Fitting a helical minibinder to inosine-5'-monophosphate dehydrogenase

This site on inosine-5'-monophosphate dehydrogenase presents hydrophobic helix faces bordered by loops that carry charges and exposed backbone. A binder has to cover the greasy surface without crowding it, and offer partners to any polar groups it takes out of water.

Target sequence: MKVRDILRVKGGTLYTVSPDETLARAVETMAQFDIGSLAVMEHGELVGMLTFREVIGAIARNGGTVGDTTVRSIMDDHPMTCTPETELDQVRPMMLERHTRYMPVMDNRMLMGVISFYDVAKAVVEMQSFENKMLKAYIRDWPEEEAAEPRPDDPAQPAAAR

Starting binder, 66 residues in three helices: SSEEFRIFASVARALFRLIVRHGNIEGLKDFLEAAKEALKRARRNGDKEMAEFFKKMIEQVEKVLQ

Structure prediction before any mutation:
């Protein structure tokens, strides 16, 4: 499974911010779209990332003078990146080792998207669920048991599309 | 100023909400440490409004973490 496969499922929406934008406006954007990261773009180029980590650090350091704080002054200006061709098995250790929850996906200096630790974890769980289903098919005579079990809904999320 | 406080409080509340909604326990612990540092600074600077805000925010974060 490659990073491009995650982007295909997640969708192509890019959430970006100018480095000249204020921290307050950037956090409003994050809240509006319910996202934990913004790609910082200047003249069509990725110049940094703004995530929970950067905003948390700003709260700790700025001590009540947040109004003039710019994204440029607090962003991660050298974020760890990957490509659409990067294998998922490589991304997971990179995120864990670096304690990074968000990774820009770059193709020849073009930002293709951003993947999160949640995106990677979800993909791993879904792949393991598929493998477990195949293993059950090998171990037992499955047709009689398939009819028995409706699945409970996840109450914390909107109903999944059928 | 009062406007600066209002902007800062809005940012901190929005960030707390986002961290919780994203299930980011490590981020929530980091936010708690950041809030404790901000409280210390507010007390040192005599900023009573900011100190009261962070005192309450710390209580809310600790409640979520228990």
């Amino acid at each position: 499974m490659k990073v491009r496969d995650i982007l295909r499922v997640k969708g192509g929406t890019l959430y970006t911010v100018s480095p000249d934008e204020t921290l307050a406006r950037a956090v409003e954007t994050m809240a509006q779209f319910d996202i934990g990261s913004l790609a910082v773009m200047e003249h069509g180029e990725l110049v940094g990332m703004l995530t929970f980590r950067e905003v948390i650090g700003a709260i700790a350091r700025n001590g009540g003078t947040v109004g003039d704080t710019t994204v440029r002054s607090i962003m991660d200006d050298h974020p760890m990146t990957c490509t659409p061709e990067t294998e998922l098995d490589q991304v997971r250790p990179m995120m864990l080792e670096r304690h990074t929850r968000y990774m820009p996906v770059m193709d020849n200096r073009m930002l293709m998207g951003v993947i999160s630790f949640y995106d990677v974890a979800k993909a791993v769980v879904e792949m393991q669920s598929f493998e477990n289903k195949m293993l059950k098919a090998y171990i037992r005579d499955w047709p009689e048991e398939e009819a028995a079990e409706p699945r409970p809904d996840d109450p914390a999320q909107p109903a999944a599309a059928r | 100023s009062s406007e600066e406080f209002r902007i800062f409080a809005s940012v901190a509340r929005a960030l707390f909400r986002l961290i919780v909604r994203h299930g980011n326990i490590e981020g929530l612990k980091d936010f708690l440490e950041a809030a404790k540092e901000a409280l210390k600074r507010a007390r040192r600077n005599g900023d009573k409004e900011m100190a009261e805000f962070f005192k309450k925010m710390i209580e809310q974060v600790e409640k979520v973490l228990q």

All structures and binding outcomes here are computed by a model, not measured. Each mutant is made from the current lead, the best design so far, and compared with it. The residues being changed are always the binder's.

We begin with Ile19→Leu and Gly27→Asn. Ile19, in helix 1, rests against target Phe52 and Ile56, while Gly27, in helix 2, only grazes target Ile56 and Arg101. Introduced together, the changes are predicted to improve binding. Leu19 keeps only Phe52, but Asn27 now lies against both Phe52 and Ile56. It may fill space that glycine left empty, though the credit cannot be divided. This mutant becomes the current lead.

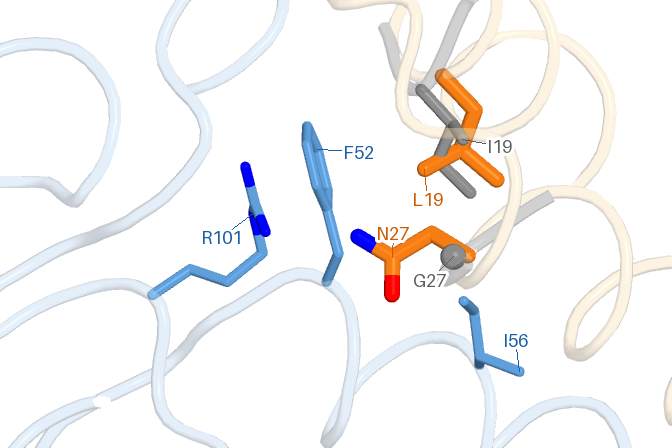
Ile19→Leu and Gly27→Asn near target Phe52, Ile56 and Arg101, with old side chains gray, new ones orange and target residues blue. Here and below, any dashes link polar atoms that lie close in one sampled model; the text goes by what most predictions agree on, which may be fewer bonds.

Next come Val11→Ala and Phe54→Tyr. Val11, in helix 1, contacts target Ala24 and Val66, and Phe54, in helix 3, contacts target Ile59. Per the model, binding moves sharply downward. Ala11 touches target Val27 instead, and Tyr54 shifts to target Gly63 and Gly64. Both positions give up hydrophobic partners, so either could be responsible.

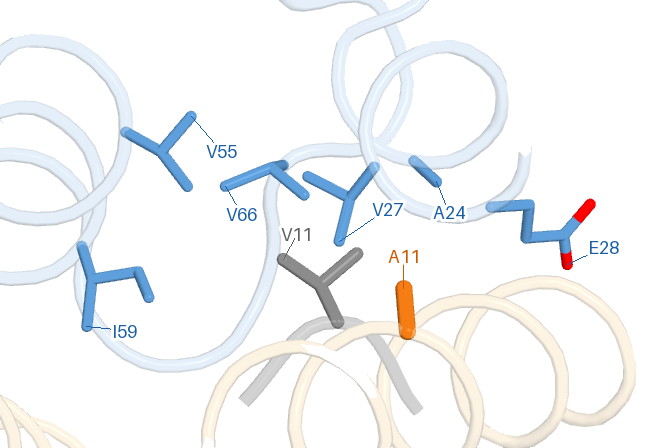
Val11→Ala among target Ala24, Val27, Glu28, Val55, Ile59 and Val66.

Another mutant pairs Phe54→Tyr with Glu4→Lys, near the start of helix 1, where Glu4 lies against target Gly64. The model expects binding to fall. Lys4 only brushes target Gly64 and Asp68, forming no salt bridge, and Tyr54 nearly loses target Ile59. Tyrosine's hydroxyl may suit this spot poorly, but the charge reversal clouds that reading.

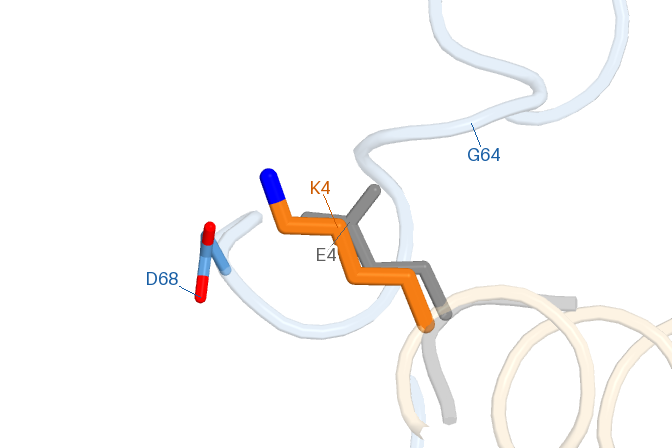
Glu4→Lys beside target Gly64 and Asp68.

Ala34→Met changes a helix 2 residue that sits against target Ala60. In this binder, it is predicted to impair binding severely. Met34 reaches target Ile59 as well as Ala60, so an added contact need not be a gain. The helices probably approach too closely here to fit a long side chain comfortably.

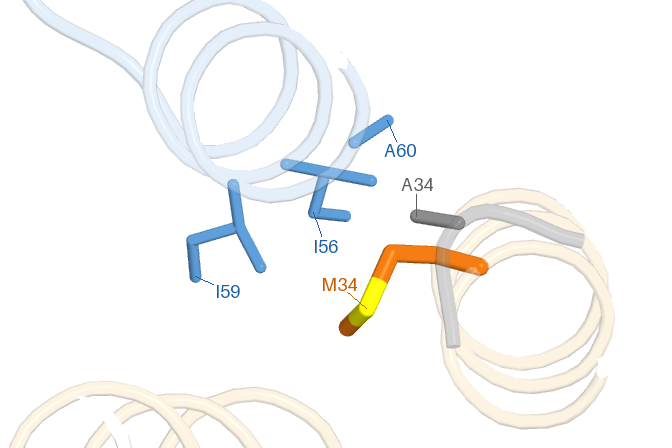
Ala34→Met with target Ile56, Ile59 and Ala60.

Glu4→Arg and Leu15→Met alter the residue beside target Gly64 and a central helix 1 leucine nestled among target Phe52, Val55 and Ile56. Modelled binding moves far downward. The complex has no reliable placement, so new contacts cannot be read. Flexible methionine may fill the leucine's hollow less well, but the arginine could also be at fault.

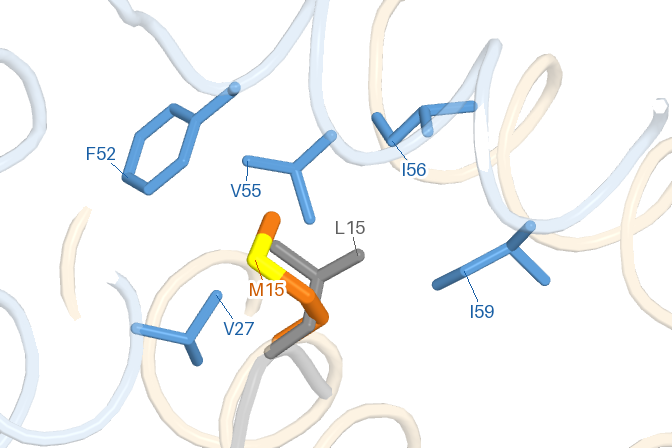
Leu15→Met with target Val27, Phe52, Val55, Ile56 and Ile59.

Glu37→Asp shortens a helix 2 side chain that just reaches target Ala60. The model expects binding to fall steeply. Asp37 has no consistent target contact, and binder Asn27 loses target Ile56. These small differences hardly explain the result; aspartate's weaker tendency to form helices may contribute.

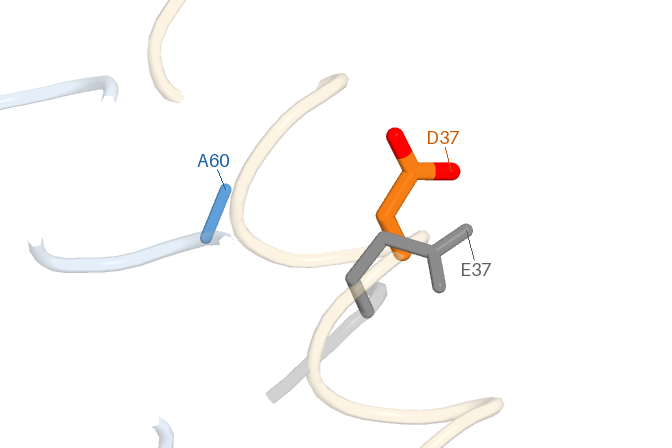
Glu37→Asp near target Ala60.

His22→Ala changes a helix 1 residue that hydrogen bonds to both the side chain and backbone of target Asp34 and leans on target Ile35 and Phe52. The change is predicted to impair binding greatly. Ala22 retains only a faint touch on Phe52. Histidine probably matters because one ring both satisfies the loop's polar groups and covers the hydrophobic surface beside them.

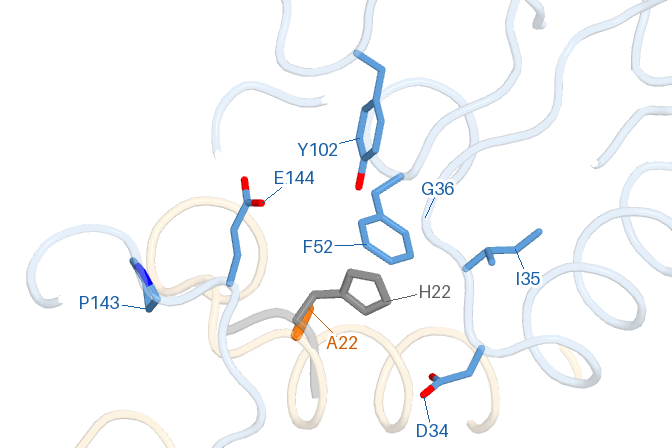
His22→Ala with target residues including Asp34, Ile35, Gly36, Phe52 and Tyr102.

In Ala14→Trp with Asn24→Trp, the helix 1 alanine skims target Val27, and the asparagine, in the following loop, lies against target Arg101. Per the model, binding drops a long way. Trp14 covers target Val27, Met30 and Ala31, and Trp24 meets target Phe52, Arg101 and Tyr102. However, binder Val11 loses target Ala24 and binder Leu18 loses Met30, suggesting that one or both rings unseat helix 1.

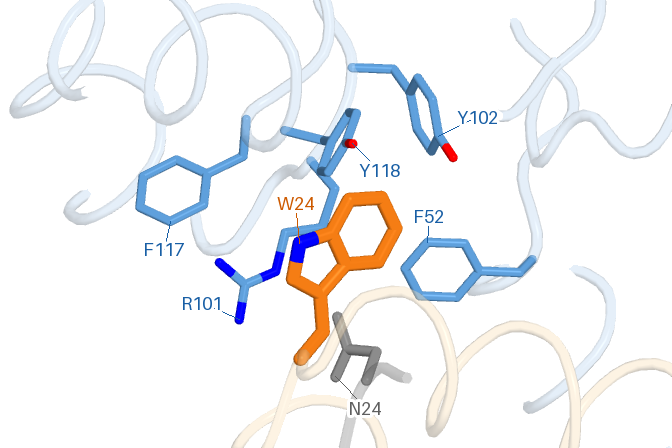
Asn24→Trp with target Phe52, Arg101, Tyr102, Phe117 and Tyr118.

Phe31→Tyr adds a hydroxyl to a helix 2 ring that rests on target Ile56 and Ile59. The model expects binding to hold about steady. Tyr31 keeps both partners, so there seems to be room for the hydroxyl but no reward for it. The current lead keeps phenylalanine.

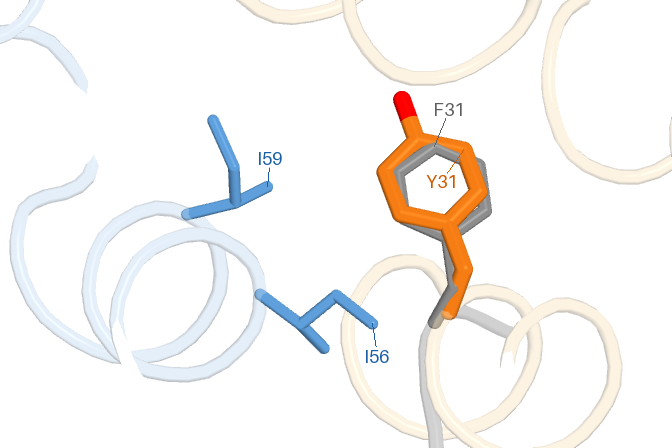
Phe31→Tyr against target Ile56 and Ile59.

Ile7→Leu and Arg21→Met act at opposite ends of helix 1. Ile7 contacts target Gly67, and Arg21 forms a salt bridge with target Asp34. Together they are predicted to weaken binding greatly. Leu7 moves to target Ala24 and Val66, while Met21 scarcely reaches Asp34. Losing the charge pair is a plausible cost, though the shift at position 7 may matter too.

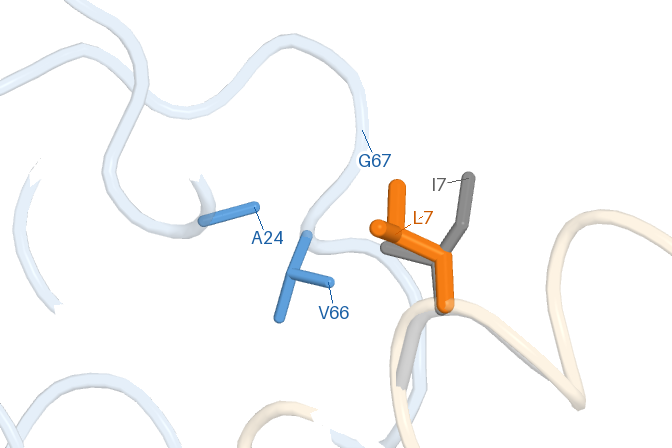
Ile7→Leu with target Ala24, Val66 and Gly67, the old binder laid onto the new pose.

Leu18→Ile is combined with Asn24→Met. Leu18, in helix 1, is surrounded by target Met30, Ala31, Asp34 and Phe52, and Asn24 touches target Arg101. Computed binding moves sharply downward, and the binder's position becomes uncertain. Isoleucine branches nearer the backbone and may not reach where leucine does, but the two changes cannot be separated.

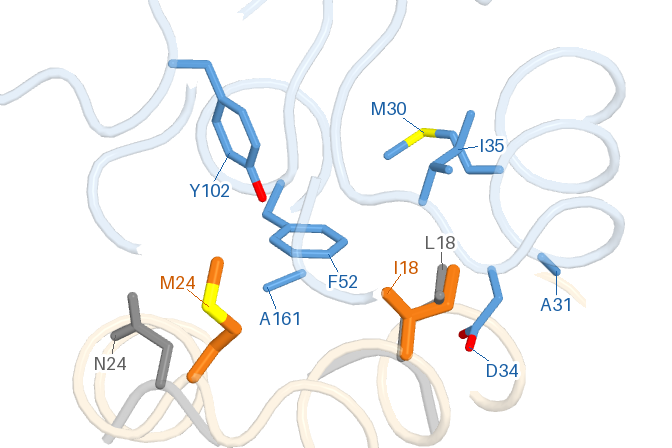
Leu18→Ile and Asn24→Met with target residues including Met30, Ala31, Asp34, Ile35, Phe52 and Tyr102.

Asn27→His revisits the helix 2 position lying against target Phe52 and Ile56. The model expects binding to rise. His27 keeps both and also reaches target Arg101. A flat, polar ring probably suits this border between hydrophobic and charged surface, covering more of it than an amide can. This mutant is the new current lead.

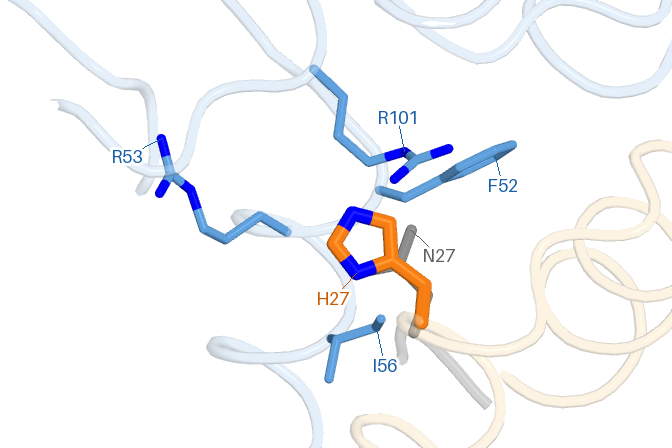
Asn27→His with target Phe52, Arg53, Ile56 and Arg101.

Leu18→Ile now accompanies Phe31→Leu, altering the leucine among target Met30, Ala31, Asp34 and Phe52 and the ring on target Ile56 and Ile59. The pair is predicted to impair binding severely, leaving no trustworthy arrangement of the complex. Both Ile18 mutants behave this way, which casts suspicion on it, although removing the ring at 31 could also hurt.

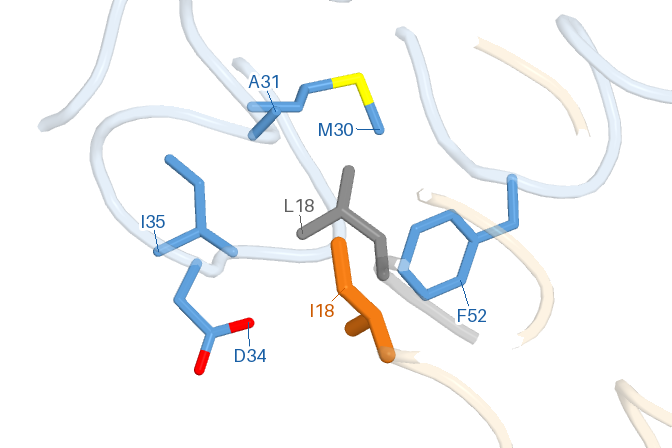
Leu18→Ile with target Met30, Ala31, Asp34, Ile35 and Phe52.

Ile7→Met changes only the helix 1 residue that now touches target Val66 and Gly67. Per the model, binding moves far downward. Met7 trades Gly67 for target Ala24, much as Leu7 does, and binder Phe31 loses target Ile59. Isoleucine's compact, branched shape may hold the helix against this loop in a way neither replacement can.

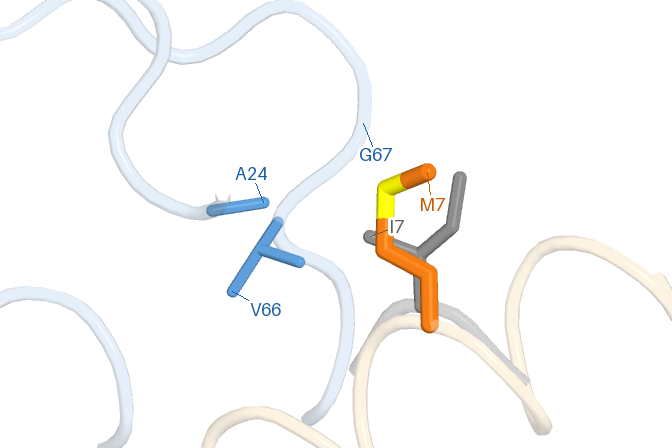
Ile7→Met with target Ala24, Val66 and Gly67.

Glu4→Leu and Ala14→Gly replace helix 1 residues that lightly touch target Thr65 and Val27, respectively. The model expects binding to fall heavily, and it cannot place the binder with confidence. Such light contacts explain little. Glycine may loosen the middle of the helix, or the loss of glutamate may matter, since every mutant altering it fares worse.

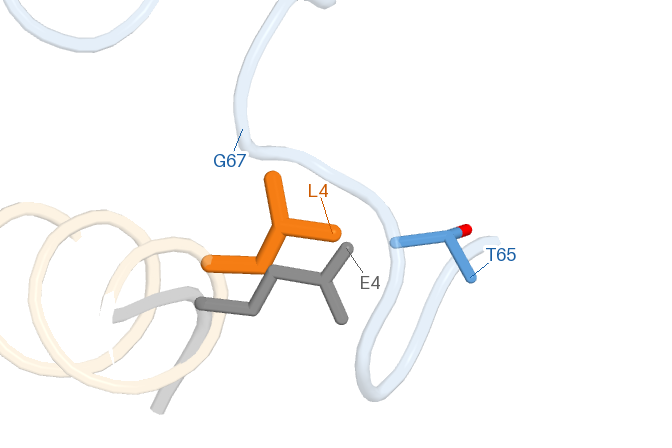
Glu4→Leu near target Thr65 and Gly67.

Phe8→Gly and Ala14→Gln also both lie in helix 1. Phe8 presses against target Ile59 and Val66, while Ala14 skims target Val27. In this binder, the pair is predicted to improve binding. Gly8 barely reaches target Gly64 and Val66, and Gln14 lies along target Val27 and Glu28. Binder Ala38 and Phe54 gain target Gly63, and binder Met50 gains Gly64. Removing the ring may let helices 2 and 3 settle against that loop, outweighing any cost of glycine in a helix, though Gln14 may share the credit. Both changes enter the current lead.

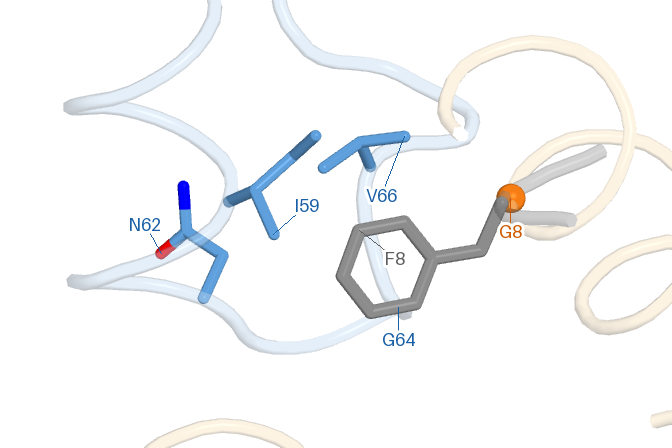
Phe8→Gly with target Ile59, Asn62, Gly64 and Val66.

Asp30→Gln removes a charge from a helix 2 residue touching target Ile56. Modelled binding moves neither up nor down to any real degree. Gln30 keeps that contact, which apparently does not depend on the charge. The current lead retains aspartate.

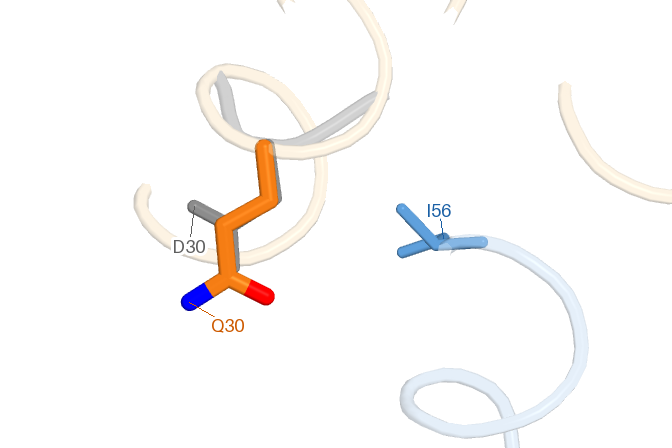
Asp30→Gln beside target Ile56.

Asn24→Asp and Phe54→Arg each introduce a charge. Asn24 now only grazes target Phe52 and Arg101, while Phe54 lies across target Ile59, Gly63 and Gly64. The model expects binding to fall. Asp24 forms a salt bridge with Arg101, but Arg54 loses Ile59 and hardly meets the glycines, and binder Met50 loses Gly64. The lost packing may outweigh the new charge pair, though neither change is tested alone.

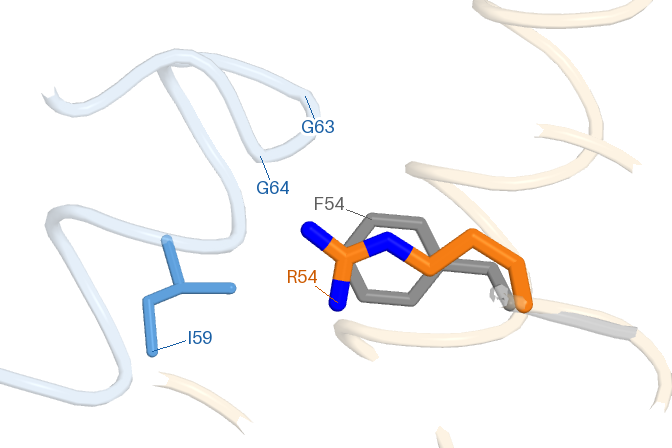
Phe54→Arg with target Ile59, Gly63 and Gly64.

The best design overall carries Phe8→Gly, Ala14→Gln, Ile19→Leu and Gly27→His. Its interface is modelled with confidence, and it is predicted to bind far better than the starting design.

Final sequence: SSEEFRIGASVARQLFRLLVRHGNIEHLKDFLEAAKEALKRARRNGDKEMAEFFKKMIEQVEKVLQ

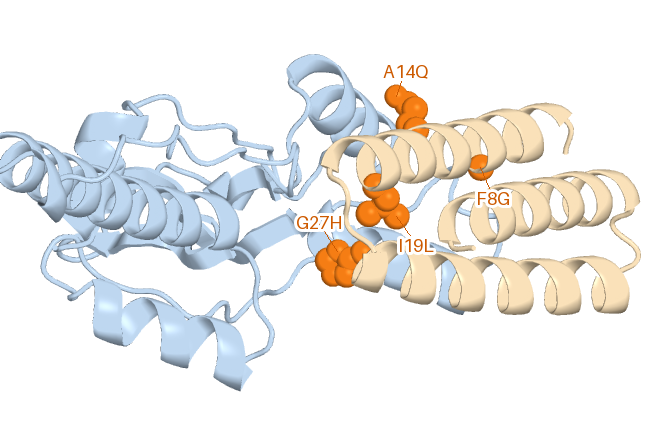
The whole final complex, with the target pale blue, the binder pale orange and side chains that differ from the start as orange spheres.

The predictions favor a binder that covers target Phe52, Val55, Ile56 and Ile59 with closely fitted hydrophobic side chains: leucines at binder positions 15, 18 and 19, phenylalanine or tyrosine at 31, and phenylalanine at 54. At target Asp34, they favor the hydrogen bonds of binder His22, probably supported by the salt bridge from Arg21. Binder position 27 does best with histidine beside target Phe52 and Ile56, while position 30 accepts aspartate or glutamine.

Around the target loop from Gly63 to Gly67, the favored binder keeps Glu4, Ile7 and Val11, and pairs Gly8 with Gln14, which reaches the neighboring target helix. The clearest things to avoid, each from a single change, are methionine at 7 or 34, alanine at 22 and aspartate at 37. Evidence against isoleucine at 18, tryptophan at 14 or 24, and tyrosine or arginine at 54 comes only from paired changes. Throughout, extra contacts alone do not ensure better predicted binding, so judge each side chain also by how it leaves its neighbors seated.